User: What surface does this minibinder cover on its target, the nitrogen-fixing NifU domain protein from Desulfocurvibacter africanus?

Target: MEHDLERLALDLQEKINAEAQAKYGQAGFERWMRSERLGRMEDASCCGRLKGSCGDTIEVYLKIEGERIVEAFGWSDGCGSSQICAGLAAELALGSTLDQAAAVEADTILERLPGFPADESHCAKLATGALHQAIHAYLTKSG

Starting binder: SKRQIRRFKRWLKRNKPDIYEQLLRIYERSGGILKSFDEAVERLYRMASKEDPNIERLFAGEDQ

Structure prediction before any mutation:
Amino acid sequence: MEHDLERLALDLQEKINAEAQAKYGQAGFERWMRSERLGRMEDASCCGRLKGSCGDTIEVYLKIEGERIVEAFGWSDGCGSSQICAGLAAELALGSTLDQAAAVEADTILERLPGFPADESHCAKLATGALHQAIHAYLTKSG
Amino acid sequence: SKRQIRRFKRWLKRNKPDIYEQLLRIYERSGGILKSFDEAVERLYRMASKEDPNIERLFAGEDQ
């Protein structure tokens, strides 16, 4: 029984992973597994933070040199959908000019996530909102 | 049954704390796939009972 339960717990983890892949689509699942560009940045030039009606919070941190974003991270206290969108917003901002990053919208994120559930699409709006707020904070601080 | 699952959960906490903690991590890292910790426990119980019917017998008894 003891050794069977250990194996079965591992099998359960595999089943949960398969359900996540079905829920988020392949692109979302891969980002959920990698957790790239997730975290907070202490030496950021600026930060945006929004809390959605769902209760999830998304933060976007940017480090800016000249007119370019040279580092970016997204953070979320929410579910996998919020984490996926936060990380992708940071991914799209990285290496961009401020004008290019300001043009990133919810549809820009969702285009990179074929199969992402429609009832989670508000996470994309929340992530881009946090990104835009970070840019706004930087521009008002600089001006 | 909910009674069986509650008995199994209590038995895990007392007798298999390493597996109990692993289920907590699976639930916490499920990204909302699991709606509660009790759901993680229930899934493990059903998987175990399917492989070994004696497990269901052990936890199917009356309220003890």

Reply: Mainly the target's first helix, where L5, L8, L12 and I16 form a hydrophobic stripe bordered by charged residues. Every structure here is computed, and every effect on binding is a model's judgment of the interface, not a measurement.

User: Binder A40 only grazes target L12. What does A40L do?

Reply: Predicted binding is about the same, so the start remains the incumbent, the best design so far. Leucine reaches target L12 and I16, but binder Q22, I26 and I33 lose contacts, perhaps cancelling the gain.

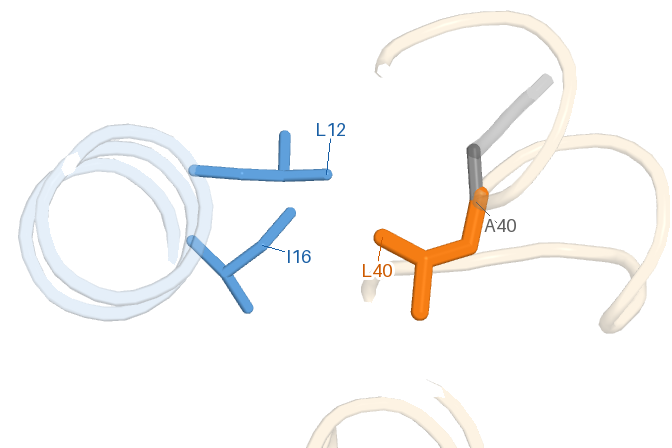
A40L beside target L12 and I16, with the old side chain gray, the new one orange and target residues blue. Dashes in these pictures mark polar contacts in a single prediction; the text goes by what most predictions agree on, which may be fewer bonds.

User: Binder loop residue I33 lies against target I16, E19, A20 and K23. What about I33R?

Reply: It is a poorer predicted binder and is dropped. Arginine still meets target I16, but gives up other packing and brings positive charge near target K23. Both probably hurt.

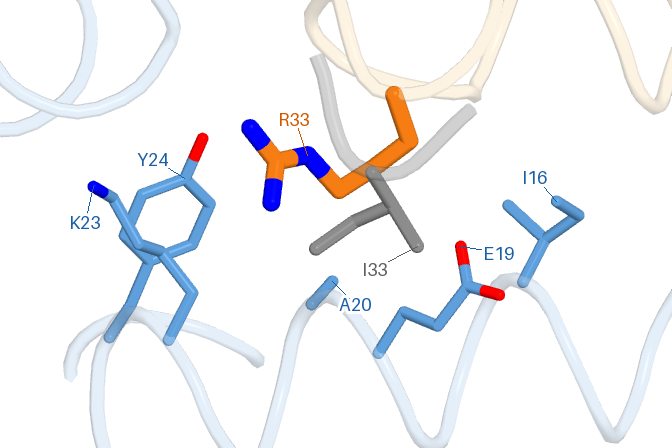
I33R with target I16, E19, A20 and K23.

User: And K16Q, R29K and I33K together? Besides I33's contacts, binder K16 forms a salt bridge with target E2, and R29 brushes target W32.

Reply: The modelled interaction gets weaker, and the incumbent stays. The binder sits differently, with its K33 at target M1, Q16 skimming target L12, K15 and E19, and K29 making no lasting contact. Losing both the bridge and the hydrophobic anchor may explain the move.

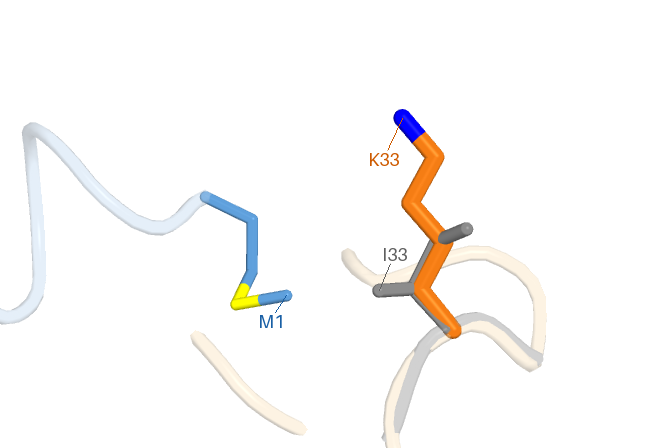
I33K near target M1, with the old binder laid onto the new pose.

User: Binder G31 makes a backbone hydrogen bond to target Y24. What about G31W?

Reply: Predicted binding is stronger, making this the incumbent. The backbone now bonds to target W32, while the ring rests against target L38 and Q83. Binder G32 gains a backbone hydrogen bond to target K23, and binder I33 meets target W32. Covering surface that glycine cannot reach likely helps.

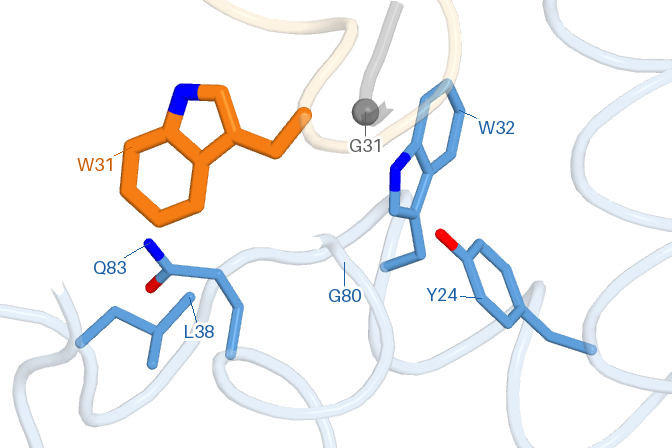
G31W among target Y24, W32, L38 and Q83.

User: Q22, in the binder's second helix, touches target A9. How does Q22H fare?

Reply: Predicted binding hardly changes, so glutamine stays. Histidine contacts target A9 and L10, but the added reach brings no evident benefit.

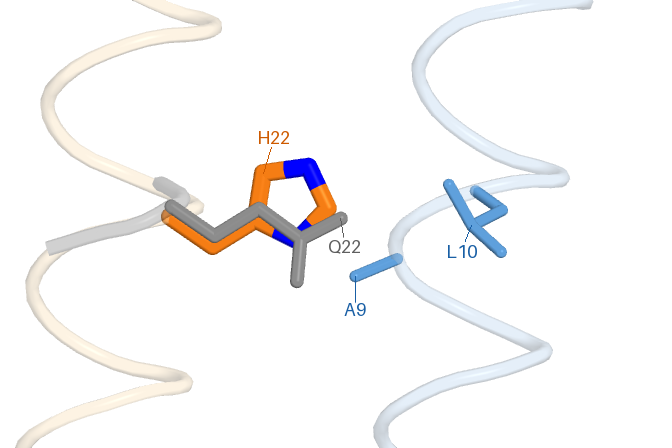
Q22H beside target A9 and L10.

User: What about I26L, I33V and M47F? Binder I26 touches target Q13, I33 meets target I16, E19, A20 and W32, and third-helix M47 sits among target L8, D11, L12 and K15.

Reply: This is a much poorer predicted binder and is discarded. Leucine adds target L12 and I16, but valine loses target E19 and W32, and phenylalanine loses target D11. A shorter loop side chain or a rigid ring replacing flexible methionine could fit less well, though their effects cannot be separated.

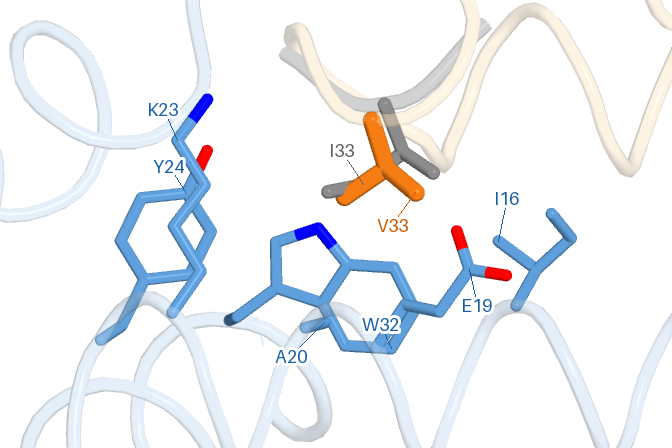
I33V with target I16, E19, A20 and W32.

User: I55, in the binder's fourth helix, rests on target M1. And I55L?

Reply: The modelled interaction holds level, and isoleucine stays. Leucine scarcely reaches target M1, suggesting this contact matters little.

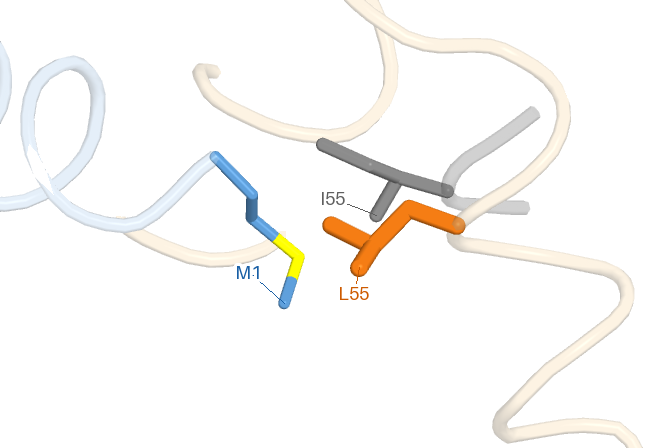
I55L beside target M1.

User: Binder E51 pairs with target R7, touches target L8 and lies near the like-charged target D4. What does E51D do?

Reply: Predicted binding is similar, so the incumbent stands. The shorter aspartate keeps the salt bridge but loses both the packing and the nearby like charge, possibly an even trade.

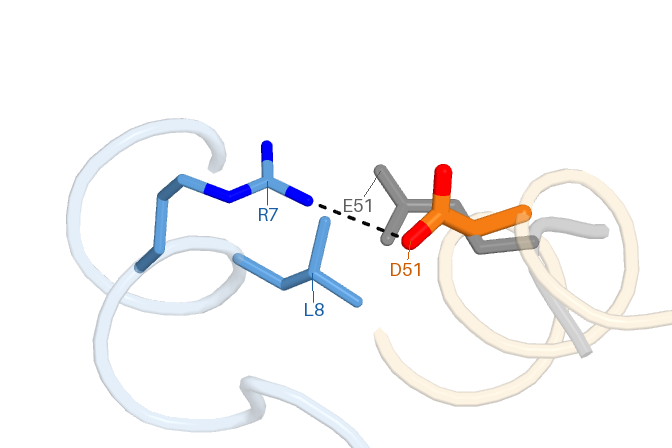
E51D with target R7 and L8.

User: Suppose I33L, E51R and I55L come together, changing the binder's contacts around target I16, R7 and M1, respectively?

Reply: It is a comparable predicted binder, and none is kept. Binder L33 holds target A20 and W32, R51 touches target L8 without the salt bridge, and L55 disengages. That bridge seems dispensable, and leucine appears acceptable in the loop.

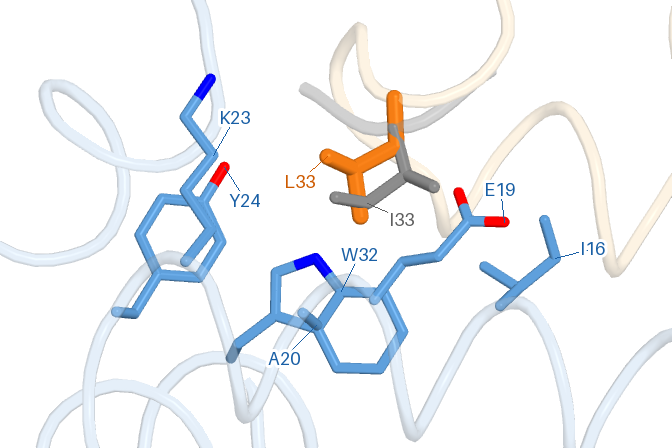
I33L with target I16, E19, A20 and W32.

User: What about K16R, L24K and W31P? Binder K16 pairs with target E2, L24 has no regular partner, and W31 bonds to target W32 while touching target L38 and Q83.

Reply: The modelled interaction gets stronger, and all three enter the incumbent. Arginine hydrogen-bonds to the backbone of target E2 and forms a salt bridge with target E6. Proline keeps the backbone bond and nestles against target W32, G80 and Q83. Binder S30 also meets target W32, while K24 stays off the interface. Arginine's added bonding and a stiffer loop may both help, but no substitution is isolated.

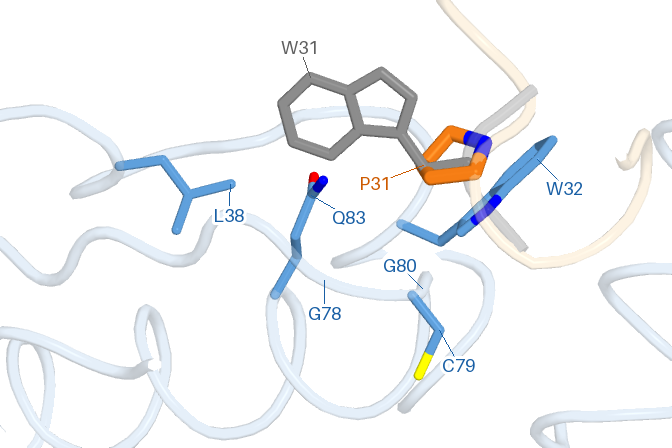
W31P among target W32, L38, G80 and Q83.

User: Binder Q22 still touches target A9. What happens with Q22E?

Reply: Predicted binding is essentially unchanged, so glutamine remains. Glutamate only grazes target A9, while binder R29 gains a hydrogen bond to target Q13, perhaps compensating.

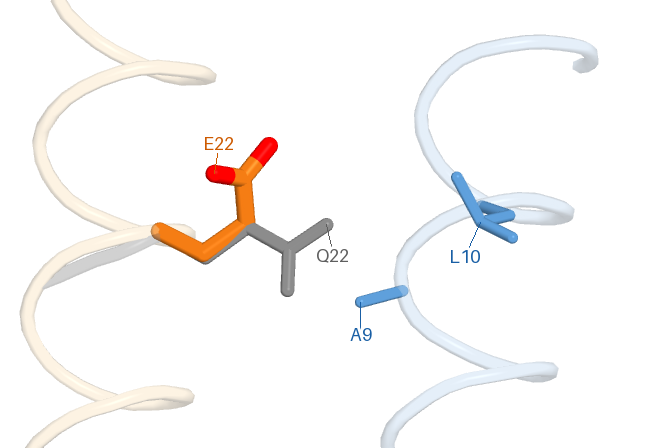
Q22E beside target A9 and L10.

User: And R16I, S30T and M47Q? Binder R16 engages target E2 and E6, S30 touches target W32, and M47 spans target L8, D11, L12 and K15.

Reply: Predicted binding is far weaker, and the incumbent stays. Isoleucine touches target E2 without arginine's polar bonds, and glutamine retains only target L8. Those losses probably outweigh threonine's added contact with target I16.

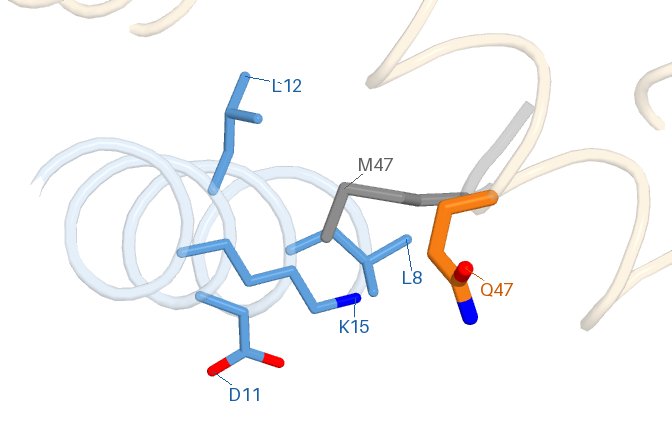
M47Q with target L8, D11, L12 and K15.

User: Q4, in the binder's first helix, has no consistent target contact. What about Q4R?

Reply: The modelled interaction is much the same, and the substitution is left out. Arginine finds no partner either, which likely explains it.

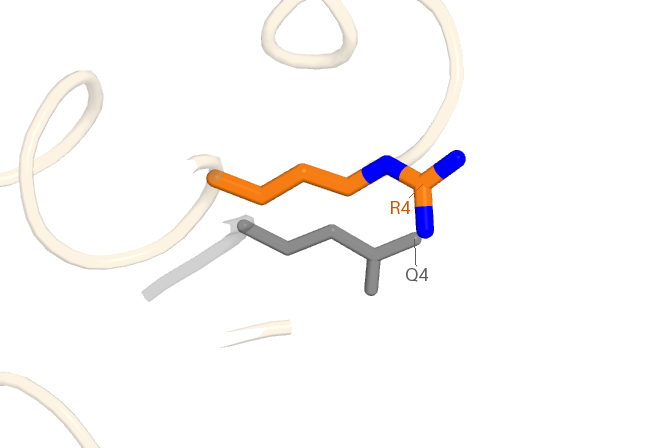
Q4R, with no target residue near enough to draw.

User: How do I19P, I33E and E51Y fare? Binder I19 lies on target L5 and E6, I33 on target I16, E19, A20 and W32, and E51 pairs with target R7.

Reply: The design is a far poorer predicted binder and is set aside. Proline keeps its contacts but may strain the binder's second helix. Glutamate hydrogen-bonds to target Y24 yet leaves target I16, E19 and A20, while tyrosine trades the bridge for contact with target D4. Helix strain and lost loop packing are plausible causes.

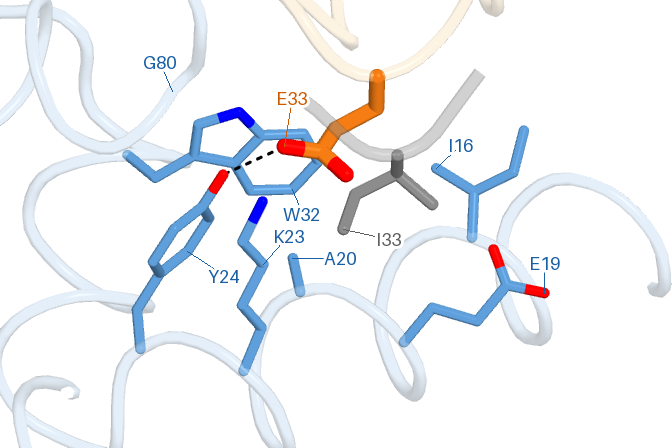
I33E with target I16, A20, Y24 and W32.

User: What about R16H, L34F and L44Q? Binder R16 holds target E2 and E6, L34 meets target I16, and third-helix L44 covers target L5 and L8.

Reply: The modelled interaction gets much weaker, so none is kept. The binder cannot be placed reliably, leaving no contacts to explain the result. Polar glutamine facing the target's leucines is one possible cause.

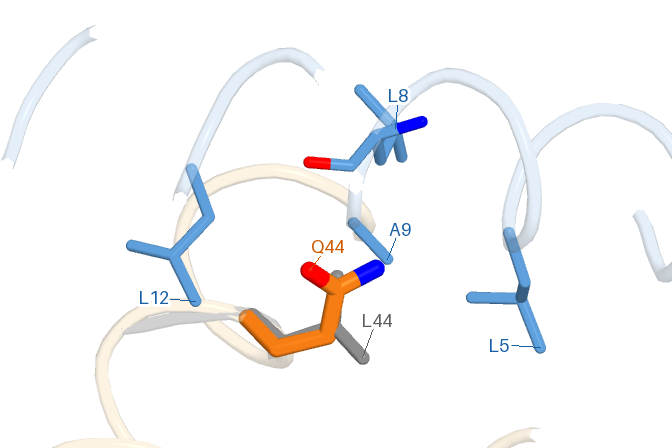
L44Q laid onto the earlier design's pose, near target L5, L8 and L12.

User: And L12M, I26M and L44D? Binder L12 skims target L5, I26 touches target Q13, and L44 covers target L5 and L8.

Reply: Predicted binding is much weaker, and the incumbent holds. The binder shifts, putting its M12 on target A9, M26 on target I16 and W32, and D44 on target L12. Burying a charge among leucines is costly and may drive the shift, though the methionines could contribute.

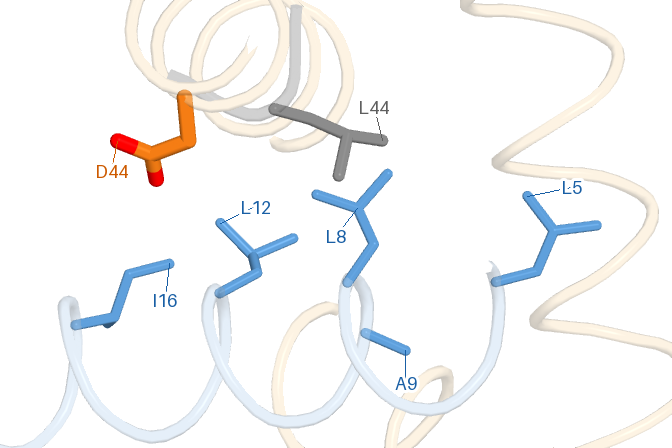
L44D with target L5, L8, L12 and I16.

User: Binder P31 fits against target W32, G80 and Q83. What does P31F do?

Reply: The modelled interaction gets weaker, so proline stays. Phenylalanine touches target W32, L38 and Q83, with backbone bonds to target Y24 and G80. However, binder S30 and I33 lose target W32, and G32 loses its bond to target K23. Proline probably supports the surrounding loop better.

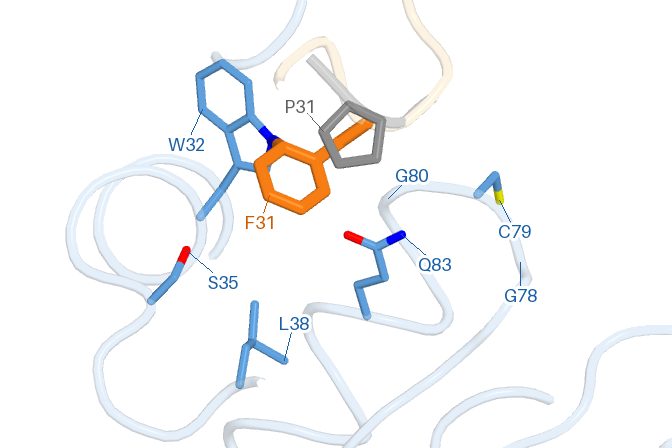
P31F among target W32, L38, G80 and Q83.

User: What about L23F, A40R and E51T? Binder L23 and A40 both brush target L12, and E51 pairs with target R7.

Reply: It is a much poorer predicted binder and is dropped. No dependable placement emerges, so the new contacts are unknown. Added bulk and charge near target L12 might disrupt the fit.

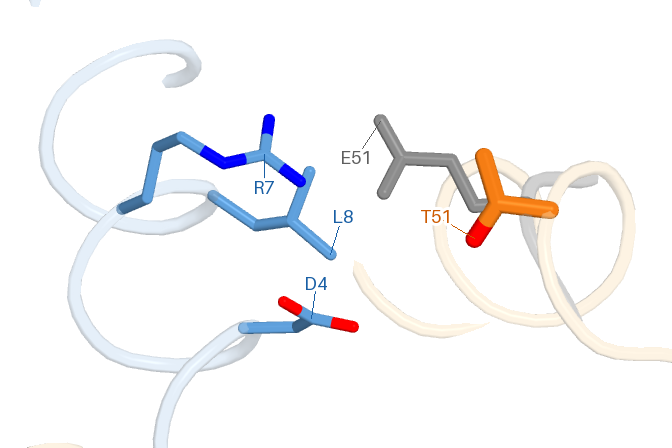
E51T laid onto the earlier design's pose, near target D4, R7 and L8.

User: Which design is best overall?

Reply: The one carrying K16R, L24K and G31P, the proline arriving by way of tryptophan. It is a far better predicted binder than the start, with a confidently modelled interface.

Final binder: SKRQIRRFKRWLKRNRPDIYEQLKRIYERSPGILKSFDEAVERLYRMASKEDPNIERLFAGEDQ

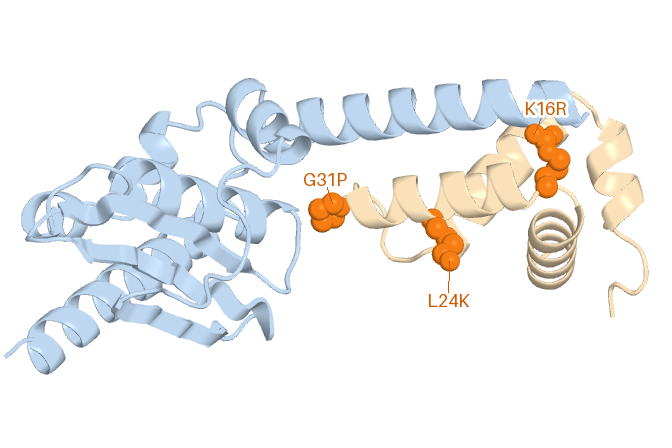
The final complex, with the target pale blue, the binder pale orange and side chains that differ from the start as orange spheres.

User: What does this target want from a binder?

Reply: The predictions favor hydrophobic side chains along the target's first helix, supplied by binder W11, I19, I33, L34, L44 and M47. Binder position 33 suits isoleucine and seems to accept leucine. Support for L44 and M47 comes from combined substitutions, and for W11 only from its contacts.

At the edges, the favored design has arginine at binder position 16 facing target E2 and E6, binder R43 pairing with target E19, and proline at binder position 31 against target W32. Binder positions 4, 22, 51 and 55 tolerate some change.

The predictions argue against arginine at binder position 33 and, less directly, against other charges there, polar residues at 44 or 47, and proline at 19 within a helix. Extra contacts seem to offer little when they displace existing ones.